A tyrosine sits next to a valine in a loop of the target, the Pc13g00840 protein from leotiomyceta, offering a binder both an aromatic face and a hydroxyl group. The binder here is a helical miniprotein of 64 residues. Every complex described is a computed model, and every binding outcome is predicted from such models rather than measured.

Target sequence: MDDHITQRLSIIIKNNLHQSGAIAVRNTLVTRGAPYNRCRKPTLMAPEDVNKLVICHGEEGTASFCGSAVYGLGVEGSLDLYHGDARIASLHWNGPWARTGNQFEATNVNSAKYLVNISGIPSHGILGDVSVIVTEVAC

Starting binder: DEEFERELLFNFFFSDTLEELAEKIKRISKEPRKSARKLRKRLARYGIDDDEMFEKLMREIDKA

In silico complex, binder last:
């Protein structure tokens, strides 16, 4: 009858910068689905709570999003990554409820200063864990 | 309470069917219909406002 997909996305951001300083999340927009705290007792978050994520030097941070099987809702949204006052990149994701194609991309990358490496994603199905590794452009 | 309403939201996103969601609401709430109305109000924040879905949920809650 249908191949419905209960979307779950975890964006795992690794701060691999040589310079000290944190990566901050800003301007989170969630157009489909909801953010949540993926821990032992997961809880739903507001989009503005995602903006509280700070990834310290040499560490990883996770922003997680869920769709809804009862409503047939995938995940879709965007957020920005910042290093101080400098924007590193914008991230955009779309994991639909139907078995249409998945999207996960970095846009507006400040490629003069940063490299943003995104792990491979499944073209269809549950997006799952997506790694985003931020490094500096070699001098 | 805020914690209880967050649990309602979690159950909405982490249930596989309306039947499962209804059972969870009945388990955690003394007033399941009232709790479902609170859930509906909270879901509007996420762009979810669907009369048909809510009516189905209420029917599942009313089952013995």
């Amino acid at each position: 009858m249908d191949d419905h997909i209960t979307q779950r996305l975890s964006i795992i951001i690794k701060n691999n910068l040589h310079q000290s300083g944190a990566i901050a999340v800003r301007n989170t927009l969630v157009t489909r689905g909801a953010p949540y705290n993926r821990c032992r007792k997961p809880t739903l978050m507001a989009p503005e709570d995602v903006n509280k994520l700070v990834i310290c030097h040499g560490e990883e941070g996770t922003a997680s999003f869920c769709g809804s099987a009862v409503y047939g809702l995938g995940v879709e949204g965007s957020l920005d990554l910042y290093h101080g006052d400098a924007r590193i990149a914008s991230l955009h994701w779309n994991g639909p409820w139907a078995r249409t194609g998945n999207q996960f991309e970095a846009t507006n990358v400040n490629s003069a200063k940063y490299l943003v490496n995104i792990s491979g994603i499944p073209s269809h199905g549950i997006l799952g864990d997506v790694s985003v590794i931020v490094t500096e452009v070699a001098c | 309470d805020e914690e209880f309403e967050r649990e309602l939201l979690f159950n909405f996103f982490f249930s596989d069917t309306l039947e499962e969601l209804a059972e969870k609401i009945k388990r955690i709430s003394k007033e399941p219909r009232k709790s479902a109305r609170k859930l509906r109000k909270r879901l509007a924040r996420y762009g979810i406002d669907d009369d048909e879905m809510f009516e189905k949920l209420m029917r599942e809650i009313d089952k013995a």

That target pair is Val70 and Tyr71, met at the start by binder residues Phe12, Leu18, Ile48, Asp50 and Met53. Elsewhere, the binder's first helix lays Leu9, Phe10 and Phe13 against target Leu44. All mutations are in the binder, and each mutant is built from and compared with the reference, the best design so far.

## F14Y/R45M

Binder Phe14, in helix 1, rests against target Arg8, Tyr36 and Cys66, while Arg45 in helix 3 grazes target Ala46. What does F14Y/R45M do?

Result: Computed binding drops sharply, and no reliable pose emerges. The added hydroxyl may be hard to accommodate, but the removed charge could also matter.

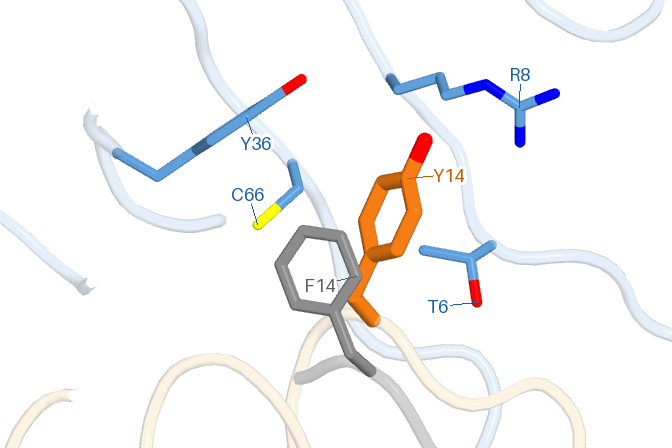
F14Y beside target Thr6, Arg8, Tyr36 and Cys66, with the old side chain gray, the new one orange and target residues blue. Each close-up shows one of several predicted models, with close polar atoms joined by dashes; the text goes by what most predictions agree on, which may be fewer bonds.

## S15L/D16F

Binder loop residues Ser15 and Asp16 only brush target Ala69 and Val70. How do the larger, nonpolar side chains of S15L/D16F fare?

Result: The modelled interaction gets much weaker, leaving the binder's placement uncertain. The loop may need polar residues or lack room for this bulk.

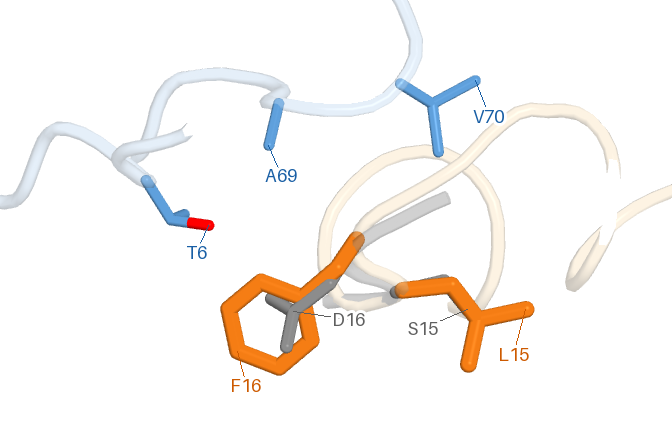
S15L/D16F near target Thr6, Ala69 and Val70.

## F12S/D16F

Phe12 in binder helix 1 lies against target Ser68, Val70 and Tyr71, and binder Asp16 skims target Ala69 and Val70. What if F12S/D16F removes one ring and adds another?

Result: Predicted binding falls steeply, with no dependable pose. Serine cannot cover the surface that a ring does, though D16F, shared with the previous mutant, is also suspect.

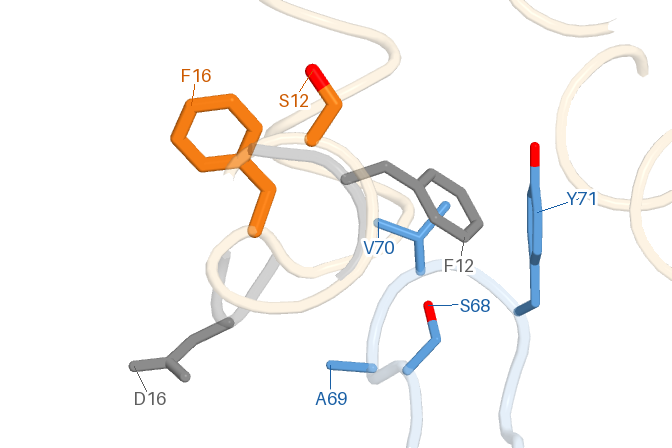
F12S/D16F with target Ser68, Ala69, Val70 and Tyr71.

## F13I/Y46E

Binder Phe13 nestles among target Gly33, Ala34, Leu44, Cys66 and Ser68, its backbone hydrogen-bonded to target Arg8. Binder Tyr46 touches target Ala34 and bonds to the backbone of target Met45. What follows from F13I/Y46E?

Result: Computed binding goes far down, and the binder finds no clear position. Branched isoleucine may fit the ring's space poorly, and glutamate brings charge toward a nonpolar contact.

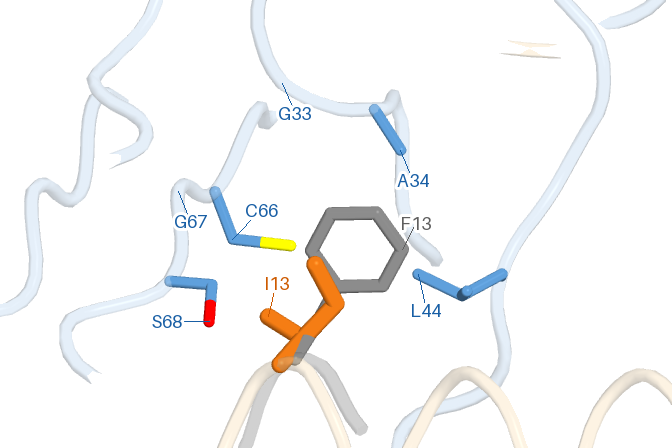
F13I among target Gly33, Ala34, Leu44, Cys66, Gly67 and Ser68.

## F10E/D16E

In binder helix 1, Phe10 leans on target Pro42 and Leu44, while the binder's Asp16 lightly meets target Ala69 and Val70. How does F10E/D16E compare?

Result: The modelled interaction gets stronger, and this mutant becomes the reference. Glu10 lies along target Thr43 and Leu44 and hydrogen-bonds to the Leu44 backbone, while Glu16 stays peripheral. Binder Phe14 trades target Arg8 and Cys66 for Pro42 and Thr43, and binder Tyr46 loses its hydrogen bond. A carboxylate suits an exposed backbone NH, a plausible source of the gain, although neither mutation is tested alone.

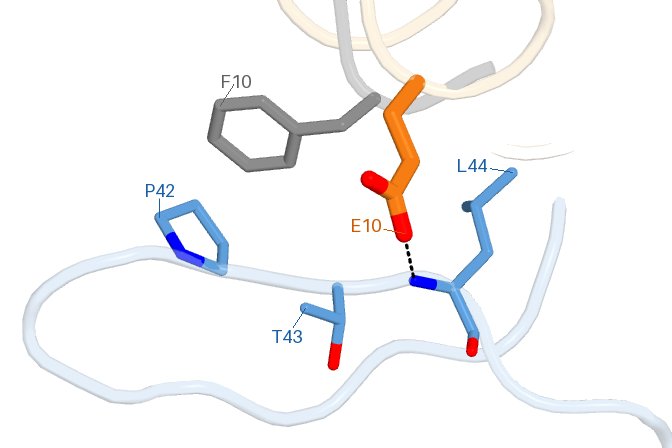
F10E beside target Pro42, Thr43 and Leu44.

## F13M/E16L/L21I/I48W

Binder Phe13 still sits among target Ala34, Leu44, Cys66 and their neighbors. The binder's Glu16 and Leu21 graze target Val70, and its loop residue Ile48 contacts target Tyr71 and Leu73. What comes of F13M/E16L/L21I/I48W?

Result: A large loss of predicted binding follows, without a trustworthy pose. Losing the ring at 13 or crowding position 48 could be responsible, but the four changes cannot be separated.

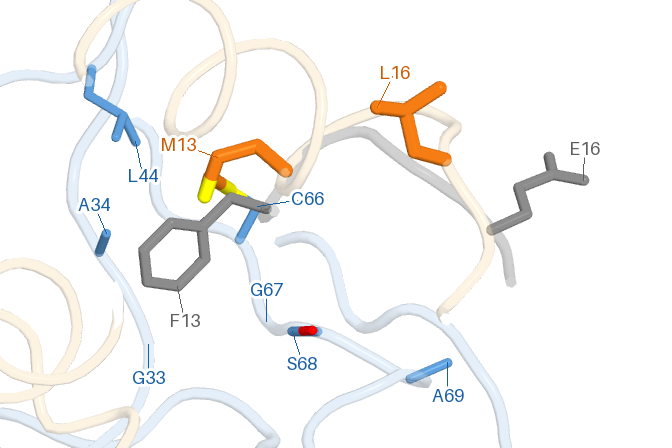
F13M/E16L with target Gly33, Ala34, Leu44, Cys66, Gly67, Ser68 and Ala69.

## F14Y/L21K

Binder Phe14 now touches target Tyr36, Pro42, Thr43 and Leu44, and Leu21 in helix 2 just reaches target Val70. Where does F14Y/L21K lead?

Result: Computed binding plunges, and the pose is uncertain. Both mutants carrying Tyr14 fare badly, which suggests its hydroxyl is unwelcome, though lysine near a valine may also be costly.

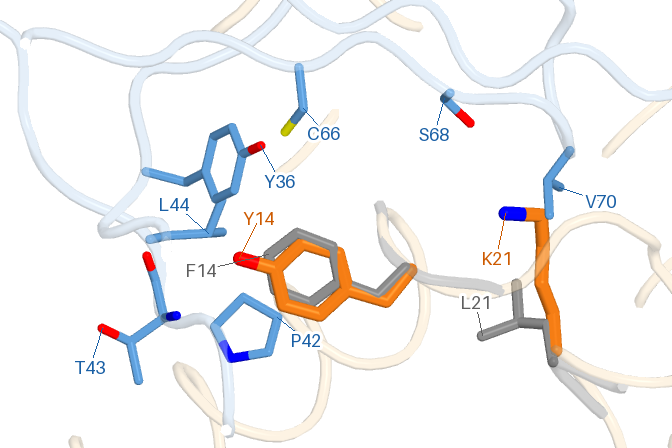
F14Y/L21K laid onto the reference pose, with target Tyr36, Pro42, Thr43, Leu44, Cys66, Ser68 and Val70.

## F13Q/F14W

Together, binder Phe13 and Phe14 cover a target patch that includes Ala34, Tyr36, Pro42, Leu44 and Cys66. What happens when F13Q/F14W makes one polar and enlarges the other?

Result: The modelled interaction becomes far weaker. The binder shifts, both new side chains make only glancing contact, and binder Glu10 loses its hold on target Thr43 and Leu44. New contacts from binder Tyr46 and Ile48 do not compensate, suggesting that the phenylalanine pair seats helix 1.

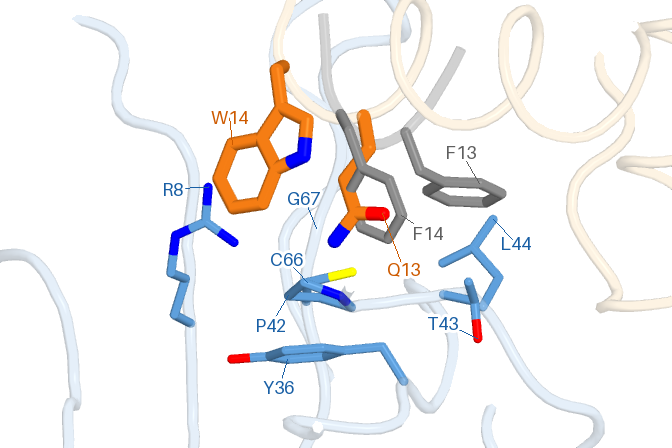
F13Q/F14W with target Arg8, Tyr36, Pro42, Thr43, Leu44, Cys66 and Gly67.

## L18A/D50E

Leu18 in binder helix 2 presses on target Val70, and binder loop residue Asp50 on target Tyr71. What is the balance when L18A/D50E shortens one and lengthens the other?

Result: Computed binding goes down. Glu50 gains a hydrogen bond to target Tyr71, but Ala18 scarcely reaches Val70. The lost nonpolar packing may outweigh the new bond.

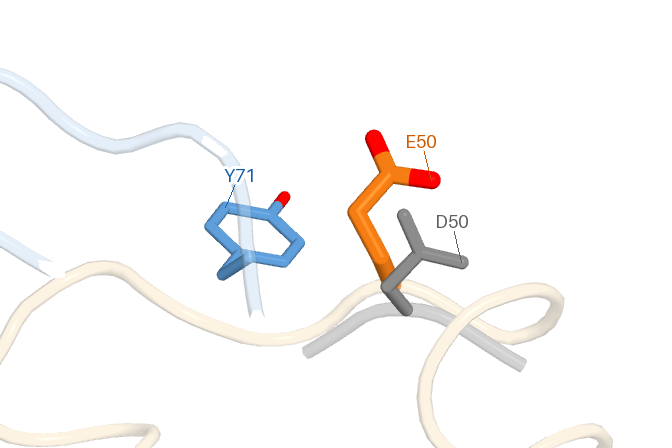
D50E beside target Tyr71.

## L18V/Y46L

Binder Leu18 covers target Val70, whereas binder Tyr46 now only skims target Gly33, Ala34 and Leu44. Does L18V/Y46L change anything?

Result: The modelled interaction weakens. Val18 hardly meets target Val70, Leu46 has no lasting contact, and binder Met53 moves from target Tyr71 to Val70. Both shorter residues at 18 accompany a loss, so reach probably matters there.

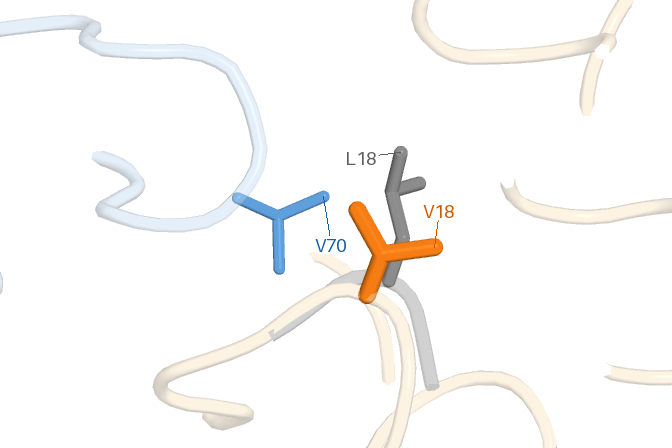
L18V beside target Val70.

## R40H/M53F

Arg40 in binder helix 3 makes no consistent target contact, and Met53 in helix 4 touches target Tyr71. What does R40H/M53F bring?

Result: Computed binding goes up, and both mutations enter the reference. Phe53 spans target Val70 and Tyr71, binder Leu21 settles onto Val70, and binder Asp50 hydrogen-bonds to Tyr71. Binder Phe13 and Ile48 give up target Ser68 and Leu73, respectively. A broad ring plausibly covers the valine and tyrosine better than methionine does, though His40 could contribute indirectly.

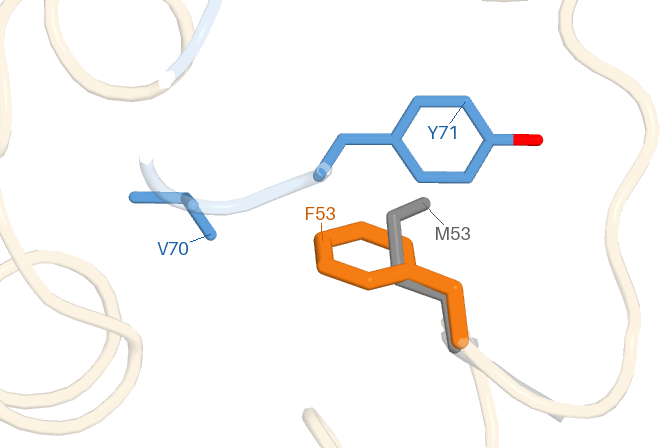
M53F against target Val70 and Tyr71.

## Y46G/F53I

In this reference, binder Tyr46 rests on target Ala34, and binder Phe53 on target Val70 and Tyr71. How does Y46G/F53I fare?

Result: Predicted binding is much lower. Gly46 makes no steady contact and Ile53 keeps only target Tyr71, while the binder's Leu21 packing and Asp50 bond disappear. Gains elsewhere, including a bond from binder Arg6 to the target Leu44 backbone, fall short. Reduced cover of Val70 may be to blame, and glycine may also loosen helix 3.

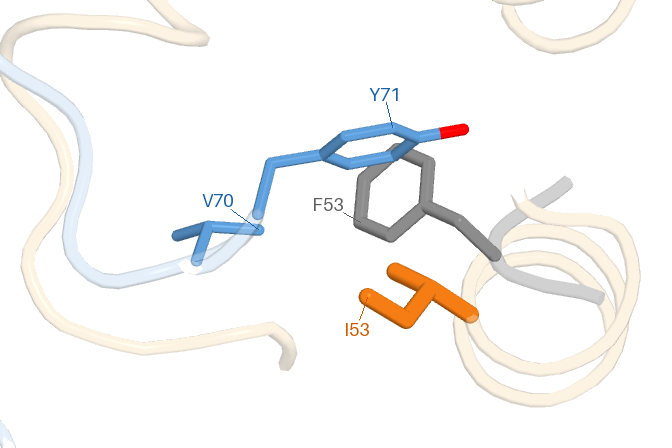
F53I against target Val70 and Tyr71.

## E3Q/L9V/G47R/E52A

Binder Leu9 now only brushes target Leu44, and binder Glu3, Gly47 and Glu52 have no regular target partner. What is the effect of E3Q/L9V/G47R/E52A?

Result: The modelled interaction strengthens, and all four mutations carry forward. Val9 fits against target Leu44, and Arg47 reaches from a loop to target Thr31 on a strand. Binder Arg6 bonds to the Leu44 backbone, and binder Phe13 regains target Ser68. Gln3 and Ala52 remain off the interface. The added contacts may explain the gain, but so might the more positive overall charge.

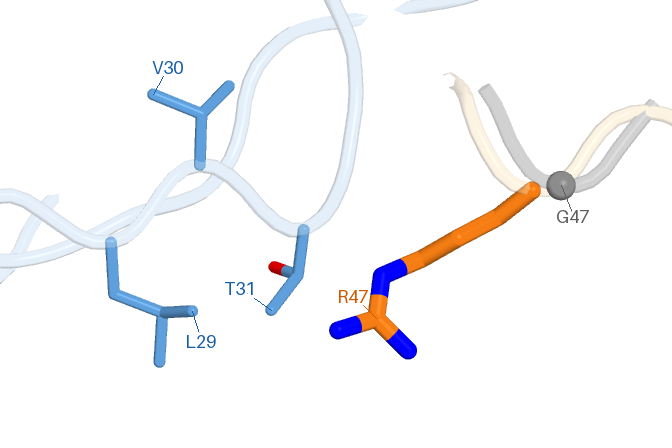
G47R near target Leu29, Val30 and Thr31.

## I48V/K56R

Binder Ile48 touches target Tyr71, while Lys56 in helix 4 has no stable target contact. Does I48V/K56R matter?

Result: Computed binding holds about level, and the reference stays. Val48 still meets target Tyr71, Arg56 remains unengaged, and binder Phe13 picks up target Leu73. Isoleucine's extra carbon appears dispensable.

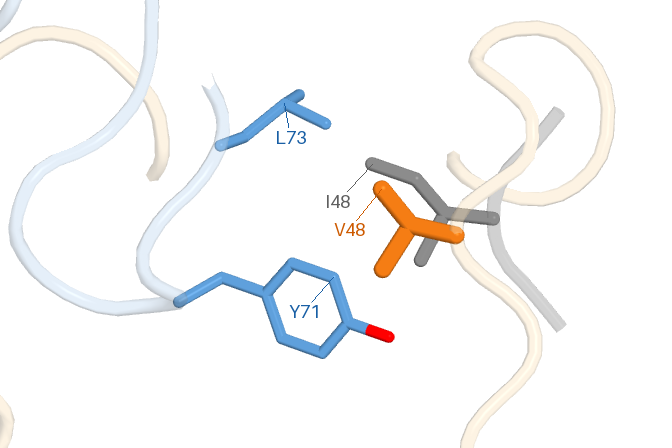
I48V with target Tyr71 and Leu73.

## R27E/I48V

Arg27 in binder helix 2 lacks a steady target partner, and binder Ile48 again starts on target Tyr71. What happens with the charge reversal in R27E/I48V?

Result: The modelled interaction is essentially unchanged, so neither mutation is kept. Val48 contacts target Tyr71 and Leu73, and binder Phe13 also reaches Leu73. Glu27 is probably tolerated because it stays outside the interface.

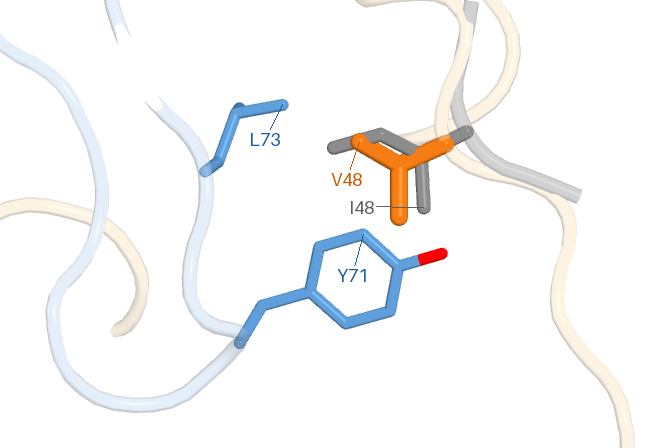
I48V beside target Tyr71 and Leu73.

## E10N/R47N

Binder Glu10 lies along target Thr43 and Leu44 and bonds to the latter's backbone, while binder Arg47 leans on target Thr31. How do the asparagines of E10N/R47N compare?

Result: Computed binding falls a long way. Asn10 keeps the hydrogen bond but loses the packing, Asn47 only grazes target Val30 and Thr31, and binder Arg6 loses its bond. Length, and perhaps charge, seems to matter at one or both positions.

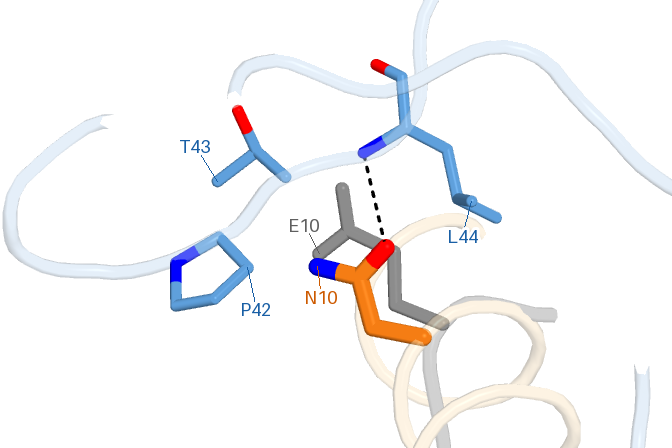
E10N beside target Pro42, Thr43 and Leu44.

## F12L/L21R/I48V/F53Y

Binder Phe12 contacts target Ser68 and Tyr71, with a backbone hydrogen bond to Ser68. Binder Leu21 meets target Val70, binder Ile48 meets Tyr71, and binder Phe53 meets both. What does F12L/L21R/I48V/F53Y do to this cluster?

Result: The modelled interaction weakens greatly, and no convincing pose remains. Since I48V is tolerated in two other mutants, the likelier causes are the lost ring at 12, the charge at 21 or the hydroxyl at 53.

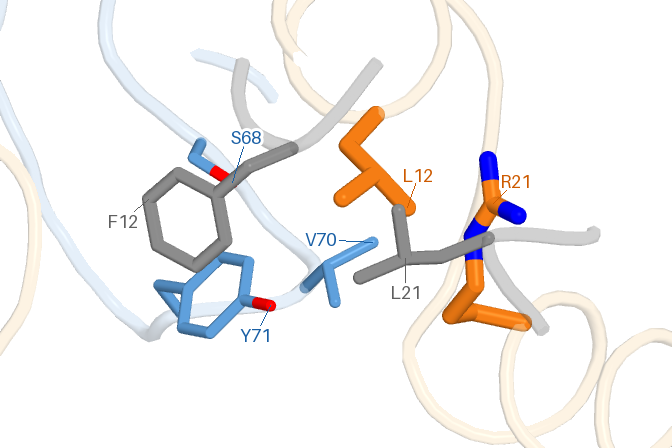
F12L/L21R with target Ser68, Val70 and Tyr71.

## L21R/F53I

Binder Leu21 and Phe53 share target Val70, and Phe53 also covers target Tyr71. What results from L21R/F53I?

Result: Predicted binding goes down heavily, and the binder cannot be placed reliably. Each mutation also appears in an earlier large loss, consistent with Val70 preferring ample nonpolar cover, though neither is isolated.

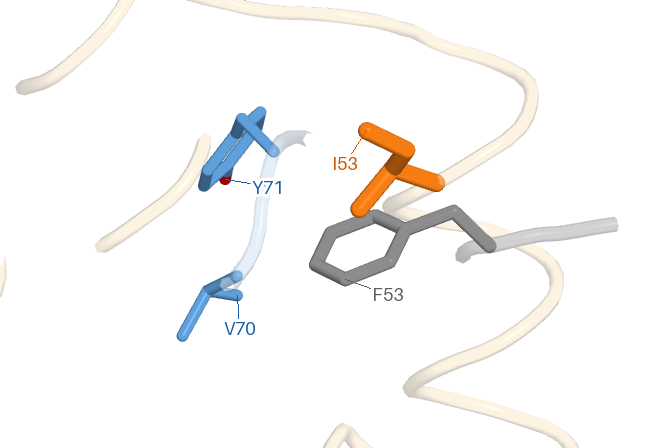
F53I near target Val70 and Tyr71.

## What the target wants

The best design carries E3Q/L9V/F10E/D16E/R40H/G47R/E52A/M53F. Its computed binding is far stronger than that of the start, and its interface is predicted with confidence.

Final binder: DEQFERELVENFFFSETLEELAEKIKRISKEPRKSARKLHKRLARYRIDDDAFFEKLMREIDKA

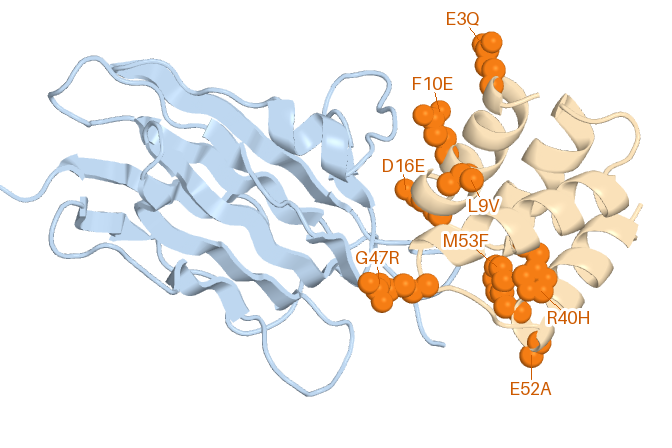
The final complex, with the target pale blue, the binder pale orange and side chains that differ from the start as orange spheres.

The predictions favor keeping phenylalanine at binder positions 12, 13 and 14. The first meets target Ser68 and Tyr71, the second sits among target Ala34, Leu44 and Cys66, and the third covers target Tyr36 and Pro42 through Leu44. Around target Val70 and Tyr71, they favor a nonpolar cluster of binder Leu18, Leu21, Phe53 and either isoleucine or valine at 48, with Asp50 supplying a hydrogen bond.

At the edges, the favored design uses long polar side chains: binder Glu10 and Arg6 bond to the target Leu44 backbone, and binder Arg47 reaches target Thr31. Binder Val9 and Tyr46 add packing against target Leu44 and Ala34, respectively.

The models argue against replacing the helix 1 phenylalanines at 12 to 14, shortening positions 18 or 53, putting positive charge at 21, placing asparagines at 10 and 47, or loading the loop at 15 and 16 with bulky nonpolar groups. Because every mutant combines mutations, each of these preferences remains an inference.